Substitutions in a minibinder against ribokinase

This site on ribokinase from Succinivibrionaceae poses a mixed chemical problem. An exposed strand edge offers backbone groups for hydrogen bonding, while nonpolar side chains lie close to polar ones on that strand and a neighboring loop. A binder has to cover the first kind of side chain without leaving the second buried and unpaired.

Target sequence: MSKILNYGSLNIDYVYNVPHFVMPGETLAAINRNVFAGGKGLNQSVALSRAGGEVYHAGAVGKDDSQVLTDAIAANNINDKFLMRRNGPSGHTFIQVDTSGQNCILLYGGANQTITKEEIDCTLDSFTKGDFLILQNEVNNIEYMIRQASAKGMRVCFNVSPFTAELLKLPLNLCSYLIVNEIEGSSMVDMTEDTDPYIILEALAQKFPETSFVLTLGSRGSLFKIQSKDVISCKSFKVKAVDTTAAGDTFLGYLIANLANNIDPALALKTATAASAIAVTRKGASPSIPLNNEVTKFLSKTKDEVLTDKL

Starting 72-residue minibinder: MKNELVVKLKNEDGKVKASFNMEYGDDEEELKKFRKQALGQIPYIYQFMKDYGISEEEIQEFLKELREKISQ

Modelled complex:
């Protein structure tokens, strides 16, 4: 069983339910206020742990404001040995949600942007060849993390979200896995998102021949290309979607945890697809993420939708 | 599907940088309402960026792009 290091964001989400977004010159009383643990990094650590992975969350939080984040870590049995405490604020959002569900979000990266190369080196000393490094685009020093982890034989998995053109300057060829949606994947190969997913995937594989790709297709499922091997596909399971917020993070967590546990890639893809299907039937980010036994039960009742296709 | 505006400030190597993302739902009446409310947020976004030390020139370029995107 490989260890999984997730070097990722943690955000405190301050949610104000309002009758309308506050206007210039107005003082407006919120209907209520809620504080949640969030960030793509934290959500993926929750999913990795619930999927049965041995997960360590590395990153940074504010020492005075982070209780909601550290509570979420403890409640989900995530190892926080490499979580640094800063004098400044944690990453956080101020969110207005009106009565129609419209959002305006102000995000400050805070502690998430304070990771030093020295801290990365110290953290990576506890990991070895074959262990996973999971990354998203919400912390600093991503290039250094990719290079140092790859050099010691760790399996780097990069979820290129949020996507920016600057990400193409990263040493993506050193990543073992890239996880992209159609918008992200097509942008990486100068195609439009309505291009045939197999054409996008072929172009990605040509551009990065040593990298395995996961191309997520929303309600149409996903494609998994392991280097030069045939494409594995899994169609989405039919469910009534309520909230898709954590669908991608749930999918990634279940996929990588199963790969880290040496589960067959086709079964890992099927399990990740099922976990994401369950998550979208539930409200919230991390609260929507299923437990492993829920996924196993779901799969025992459903038809196998995993196929093998040649490119 | 809900309408959403996200504005992000990140401190990268001692310099604060800004970005935004917009998502639109399919209800035209809700979208019209959202666009008006999103434009109303611009003075608060301006002050948010200014408080974190972004230059006036960078703020005006960012807000020009944001206003254009809201109008799409």
């Amino acid at each position: 069983m490989s260890k999984i290091l997730n070097y990722g964001s943690l955000n405190i989400d301050y949610v104000y339910n309002v009758p309308h977004f506050v206007m210039p010159g107005e003082t407006l009383a919120a209907i209520n206020r809620n504080v949640f643990a969030g960030g793509k990094g934290l959500n993926q650590s929750v999913a990795l742990s619930r999927a049965g992975g041995e997960v360590y969350h590395a990153g940074a939080v504010g020492k005075d404001d982070s209780q909601v984040l550290t509570d979420a870590i403890a409640a989900n049995n995530i190892n926080d040995k490499f979580l640094m405490r800063r004098n400044g604020p944690s990453g956080h959002t101020f969110i207005q949600v009106d009565t129609s569900g419209q959002n305006c979000i102000l995000l400050y990266g805070g502690a998430n942007q304070t990771i030093t190369k020295e801290e990365i080196d110290c953290t990576l000393d506890s990991f070895t060849k074959g262990d996973f490094l999971i990354l998203q685009n919400e912390v600093n020093n991503i290039e250094y993390m990719i290079r140092q982890a790859s050099a010691k034989g760790m399996r780097v998995c990069f979820n290129v979200s949020p996507f920016t053109a600057e990400l193409l300057k990263l040493p993506l060829n050193l990543c073992s896995y890239l996880i992209v949606n159609e918008i992200e994947g097509s942008s990486m190969v100068d195609m439009t998102e309505d291009t045939d997913p197999y054409i996008i995937l072929e172009a990605l594989a040509q551009k990065f021949p040593e990298t395995s790709f996961v191309l997520t297709l929303g309600s149409r499922g996903s494609l998994f290309k392991i280097q030069s091997k045939d494409v594995i596909s899994c169609k989405s399971f039919k469910v009534k979607a309520v909230d898709t917020t954590a669908a991608g993070d749930t999918f990634l967590g279940y996929l990588i945890a199963n790969l880290a546990n040496n589960i067959d890639p086709a079964l890992a893809l099927k399990t990740a697809t099922a976990a994401s299907a369950i998550a979208v039937t539930r409200k919230g980010a991390s609260p929507s993420i299923p437990l492993n036994n829920e996924v196993t039960k779901f799969l025992s009742k459903t038809k196998d939708e995993v196929l093998t296709d040649k490119l | 599907m809900k309408n959403e505006l996200v504005v992000k400030l990140k401190n990268e190597d001692g310099k604060v940088k800004a970005s935004f993302n917009m998502e639109y739902g399919d209800d035209e009446e809700e979208l019209k309402k959202f666009r008006k409310q999103a434009l109303g947020q611009i003075p608060y976004i301006y002050q948010f960026m200014k408080d974190y030390g972004i230059s006036e020139e960078e703020i005006q370029e960012f807000l020009k792009e944001l206003r254009e995107k809201i109008s799409q």

In the starting design, the binder's first strand pairs with the target backbone from Asn103 to Gly109. Its first helix lies against that strand and the target loop from Phe21 to Pro24. All structures and binding outcomes here come from computation, and none has been measured. Each variant is built on, and compared with, the best design so far.

Leu5Tyr + Lys10Ala is predicted to diminish binding sharply. On the binder strand, Leu5 packs against target Cys104 and shares backbone hydrogen bonds with Asn103 and Ile105, while Lys10 rests on target Gln113. The variant cannot be placed reliably. Tyrosine may crowd the paired strands, and alanine may fall short of Gln113.

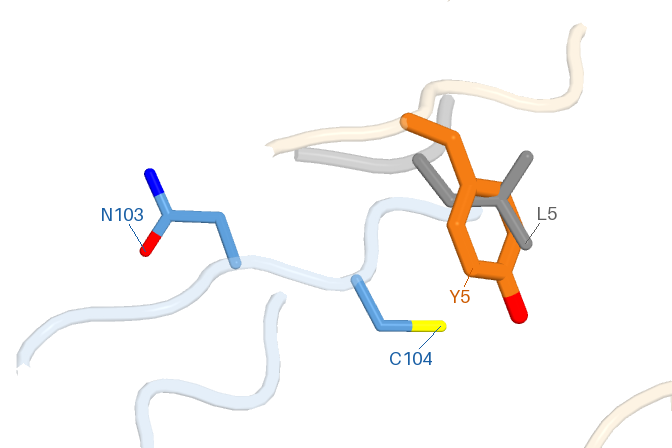
Leu5Tyr near target Asn103 and Cys104, with the old side chain gray, the new one orange and target residues blue. The close-ups each come from a single predicted structure, whose polar contacts are dashed; the text follows the consensus of the predictions, so the two can differ.

With Leu5Asn + Tyr44Val, computed binding goes down steeply. The binder helix's Tyr44 normally covers target Val22, Met23 and Pro24 and hydrogen-bonds to the Met23 backbone. No credible complex emerges, perhaps because valine lacks both ring and hydroxyl, or because asparagine makes position 5 polar.

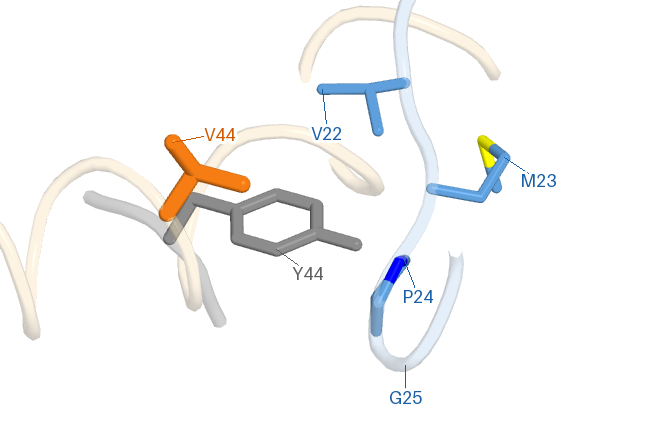
Tyr44Val beside target Val22, Met23, Pro24 and Gly25.

Lys2Glu + Leu5Glu is predicted to be strongly deleterious. Lys2, in the binder's opening loop, lies against target Gly101 beforehand, and the variant's placement is uncertain. A carboxylate in leucine's place by target Cys104 could be costly, although the charge reversal at position 2 may contribute.

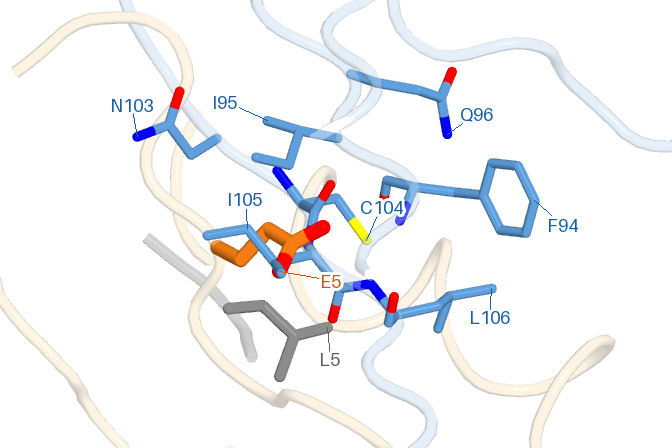
Leu5Glu laid onto the earlier pose, near target Phe94 to Gln96 and Asn103 to Leu106.

For Phe34Val + Phe48Leu, computed binding falls a long way. These helix rings meet the target at separate spots, Phe34 at Phe21 and Gln102, and Phe48 at Leu106. Both replacements are nonpolar, yet no dependable pose results, suggesting that size or shape matters at one or both.

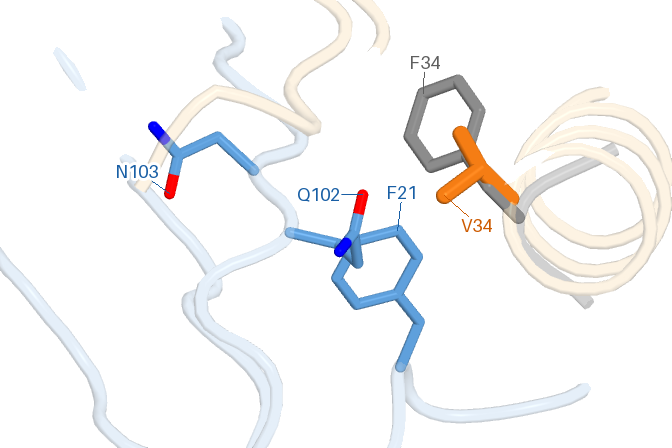
Phe34Val overlaid on the earlier pose, with target Phe21, Gln102 and Asn103.

Asn3Thr + Leu5Ser is predicted to diminish binding greatly. Binder Asn3, just ahead of the strand, hydrogen-bonds to target Gln102 and the Asn103 backbone. The new contacts cannot be trusted, but threonine may miss the amide's bond, and serine offers little of leucine's nonpolar surface.

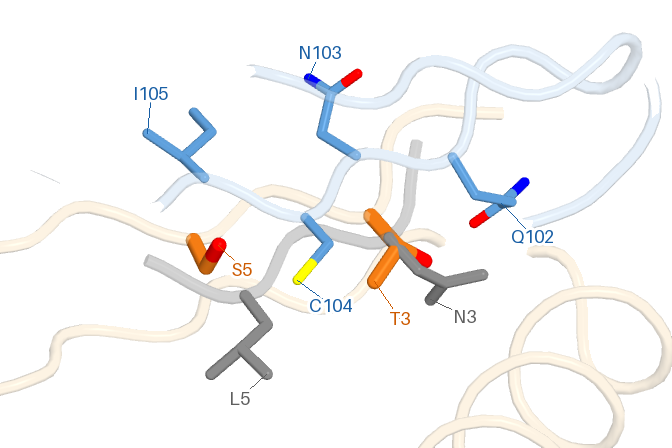
Asn3Thr + Leu5Ser laid onto the earlier pose, along target Gln102 to Ile105.

Asn3Arg + Phe48Val sends computed binding far down, leaving no well-defined complex. Arginine may be too long to reproduce the binder loop's bond with target Gln102, and valine too short to reach from the helix to target Leu106.

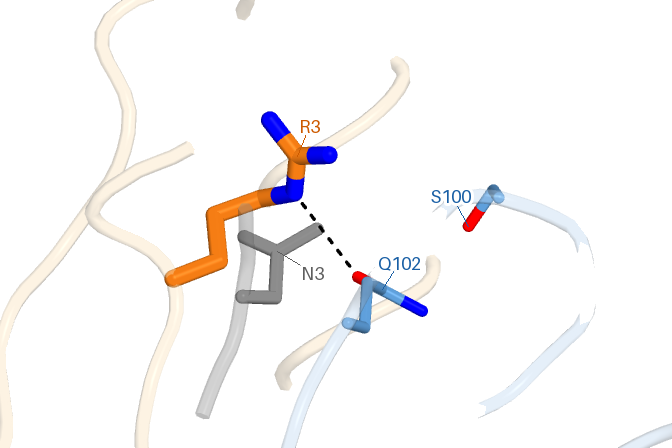
Asn3Arg near target Ser100 and Gln102.

Leu5Tyr + Tyr44Phe is predicted to be severely deleterious, and its binding mode is unresolved. Phenylalanine lacks the hydroxyl that bonds to target Met23. Tyrosine at binder position 5 has now accompanied two large losses, which casts suspicion on its bulk without isolating it.

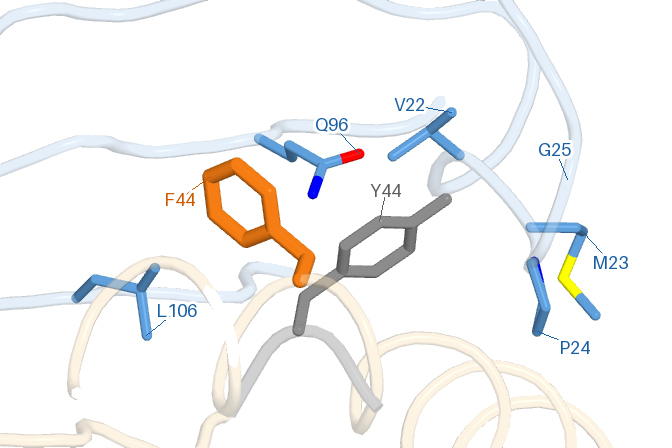
Tyr44Phe with target Val22 to Gly25, Gln96 and Leu106.

Lys8Glu + Glu30Leu is predicted to boost binding. On the binder strand, Glu8 leans on target Leu107 as lysine did. In the helix, Leu30 gives up glutamate's hydrogen bond to target Ser100 and only grazes Ser100 and Gln102. These contacts do not explain the gain. Both substitutions are carried forward.

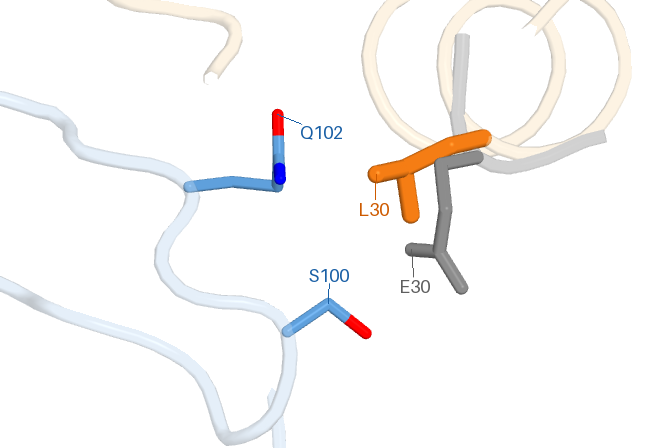
Glu30Leu beside target Ser100 and Gln102.

With Ala38Leu + Tyr44Phe, computed binding goes up. Helix residue Ala38 has no stable target contact, whereas leucine just reaches target Phe21 and Cys104. Phe44 still covers the target loop but loses the Met23 hydrogen bond, and binder Leu5 stops packing against Cys104. Extra nonpolar bulk at position 38 may outweigh those losses. This becomes the best design so far.

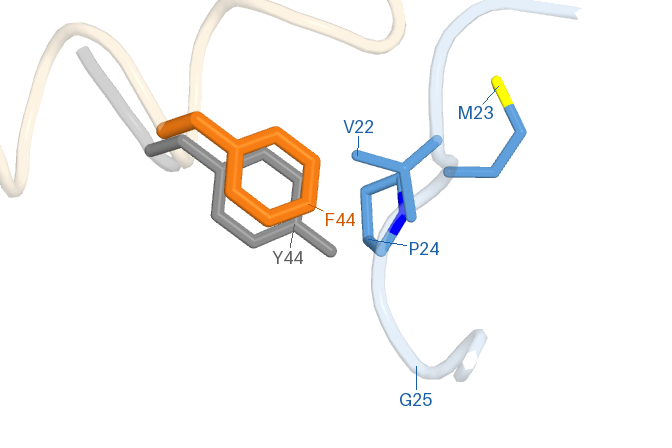
Tyr44Phe against target Val22, Met23, Pro24 and Gly25.

Lys10Arg + Phe44Tyr is predicted to be beneficial. Arg10 keeps the strand's contact with target Gln113 and adds Asn137, hydrogen-bonding to both its side chain and backbone, as a guanidinium's several donors allow. Tyr44 regains its bond to target Met23, while binder Asn3 loses a backbone bond to Gln102. Either substitution could account for the gain, and both are kept.

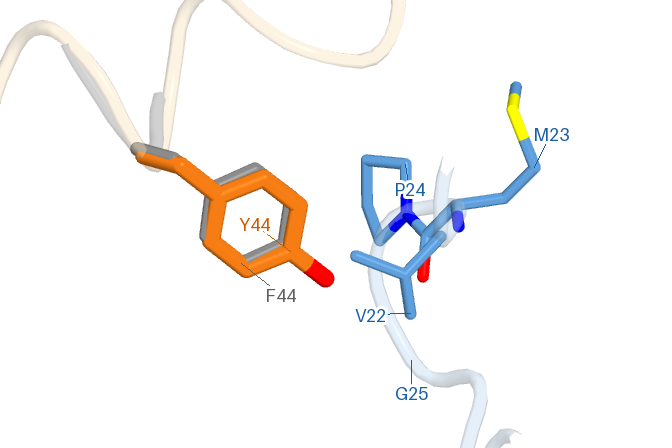
Phe44Tyr beside the target loop from Val22 to Gly25.

Asn11Arg + Leu39Glu is predicted to diminish binding. Strand position 11 only brushes target Gln113 with either residue, helix position 39 makes no lasting target contact, and binder Asn3 recovers its backbone bond to Gln102. The contacts leave this loss unexplained.

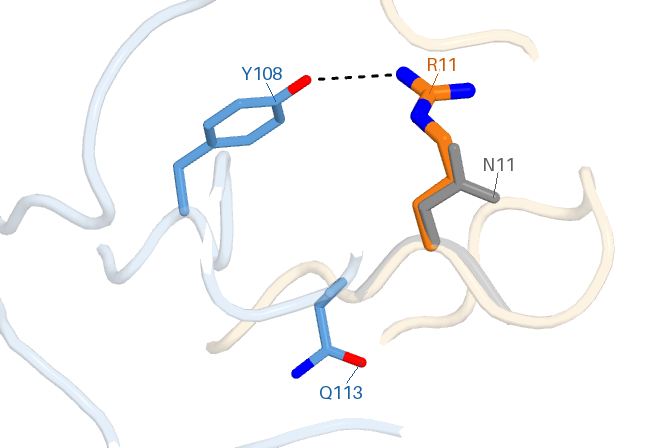
Asn11Arg near target Tyr108 and Gln113.

Leu5Asp + Phe34Tyr brings computed binding down drastically, with no reliable pose. Binder Leu5 by now holds the target only through its backbone, so aspartate, a poor strand former, may act by unsettling the pairing. The added hydroxyl at position 34 may also fit badly against target Phe21 and Gln102.

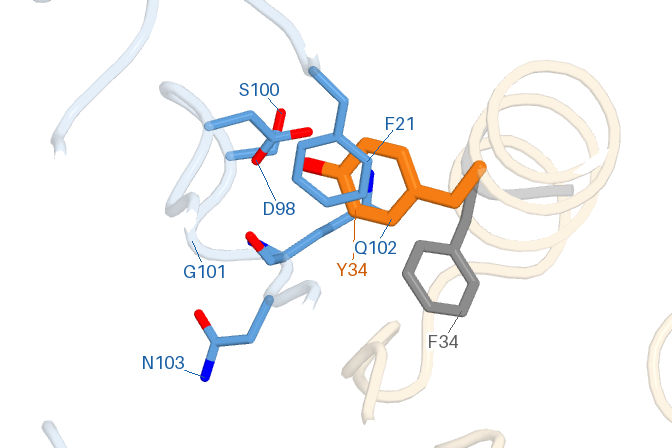
Phe34Tyr overlaid on the earlier pose, with target Phe21, Asp98 and Ser100 to Asn103.

Leu9Ile + Tyr52Gln is predicted to be highly deleterious. The binder's strand residue Leu9 and helix residue Tyr52 both press against target Tyr108. The variant finds no convincing placement, possibly because altered branching and a missing ring together spoil that packing.

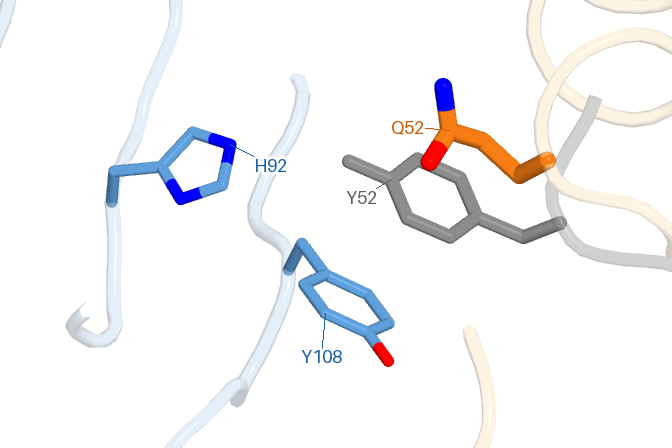
Tyr52Gln laid onto the earlier pose, near target His92 and Tyr108.

For Leu30Asp + Tyr44Phe, computed binding goes down. Binder Asp30 keeps a faint contact with target Gln102 but none with Ser100, and Phe44 again covers the loop without bonding to Met23. Phe44 has also appeared in an improved design, so its cost can apparently be offset. Returning an acid to position 30 may matter too.

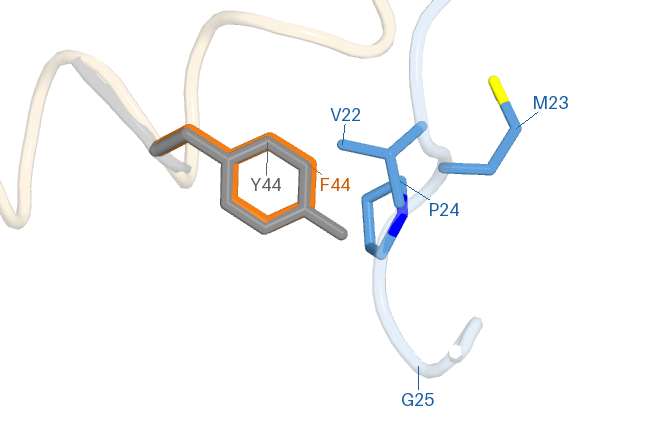
Tyr44Phe next to target Val22 to Gly25.

Val7Ala + Leu30Ile is predicted to diminish binding severely. Binder Ala7 retains the backbone bonds to target Ile105 and Leu107 but loses valine's packing against Leu106. Ile30 settles against target Gln102, and binder Asn3 regains its backbone bond there. Alanine seems the likelier cause, being smaller and less suited to a strand.

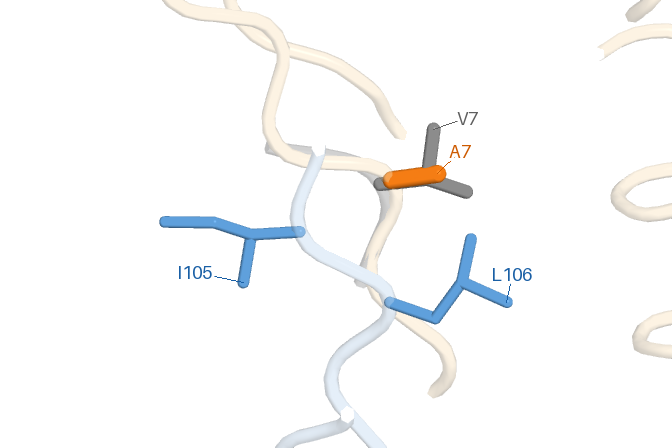
Val7Ala beside target Ile105 and Leu106.

With Glu4Gln + Leu30Glu, computed binding drops sharply and the binder shifts. Strand position 4 leaves target Asn103 and Ile105, position 30 loses its light contacts, and binder Asn3 lets go of Gln102 and Asn103. New contacts from binder Lys15 to target Gln113, Asn137 and Val139 apparently cannot compensate. Glu30 was compatible with the starting pose, which tentatively implicates Gln4.

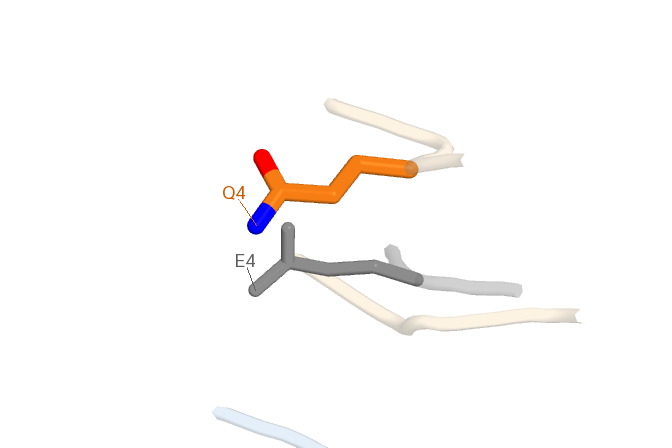
Glu4Gln with the old binder laid onto the new pose and no target residue near enough to draw.

Glu8Tyr + Leu9Phe is predicted to be strongly deleterious. On the binder strand, Tyr8 adds target Pro162 to its Leu107 contact, and Asn11 gains packing against Gln113. However, Phe9 keeps its backbone bonds while losing target Tyr108, and Arg10 loses its bond to the Asn137 side chain. The larger rings may distort the fit at this end of the strand.

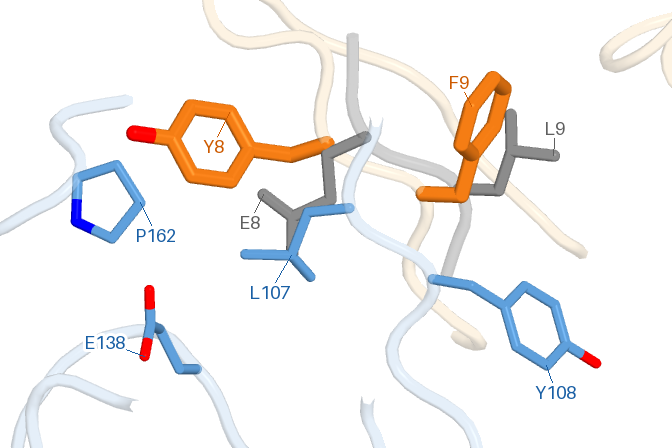
Glu8Tyr + Leu9Phe with target Leu107, Tyr108, Glu138 and Pro162.

The best design overall carries Lys8Glu + Lys10Arg + Glu30Leu + Ala38Leu, with Tyr44 restored. Its predicted binding is far better than the starting design's, and its interface is modelled with confidence.

Final sequence: MKNELVVELRNEDGKVKASFNMEYGDDEELLKKFRKQLLGQIPYIYQFMKDYGISEEEIQEFLKELREKISQ

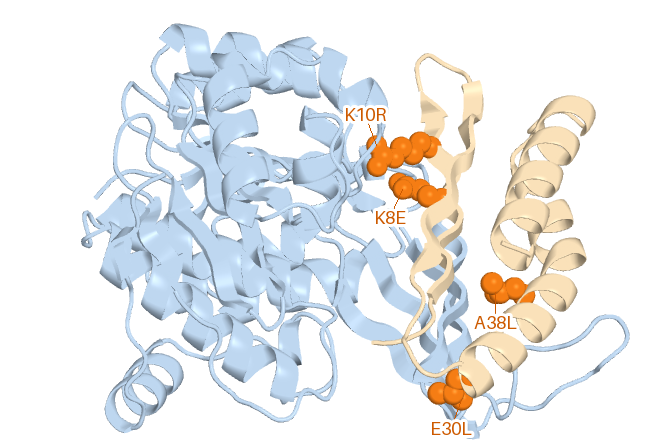
The final complex, with the target pale blue, the binder pale orange and side chains that differ from the start as orange spheres.

The predictions favor a binder whose positions 3, 5, 7 and 9 pair with the target backbone from Asn103 to Gly109. They favor Asn3 for target Gln102, Glu4 beside Asn103 and Ile105, and medium-sized aliphatic side chains along the strand: Leu5, Val7 against target Leu106, and Leu9 against Tyr108. Binder Arg10 extends the hydrogen bonding to target Asn137.

On the helix, the favored arrangement puts Phe34 and Leu38 against target Phe21, Tyr44 over Val22 to Pro24, Phe48 on Leu106 and Tyr52 on Tyr108. Binder Gln37 and Gln41, never varied, supply hydrogen bonds to the target loop backbone and to Asp98 and Gln96, respectively.

Because substitutions come in pairs, preferences at single positions remain inferences. With that limit, the predictions argue against polar or bulky residues at binder position 5, smaller side chains at 7, 34, 48 and 52, rings at 8 and 9 together, and probably an acid at 30.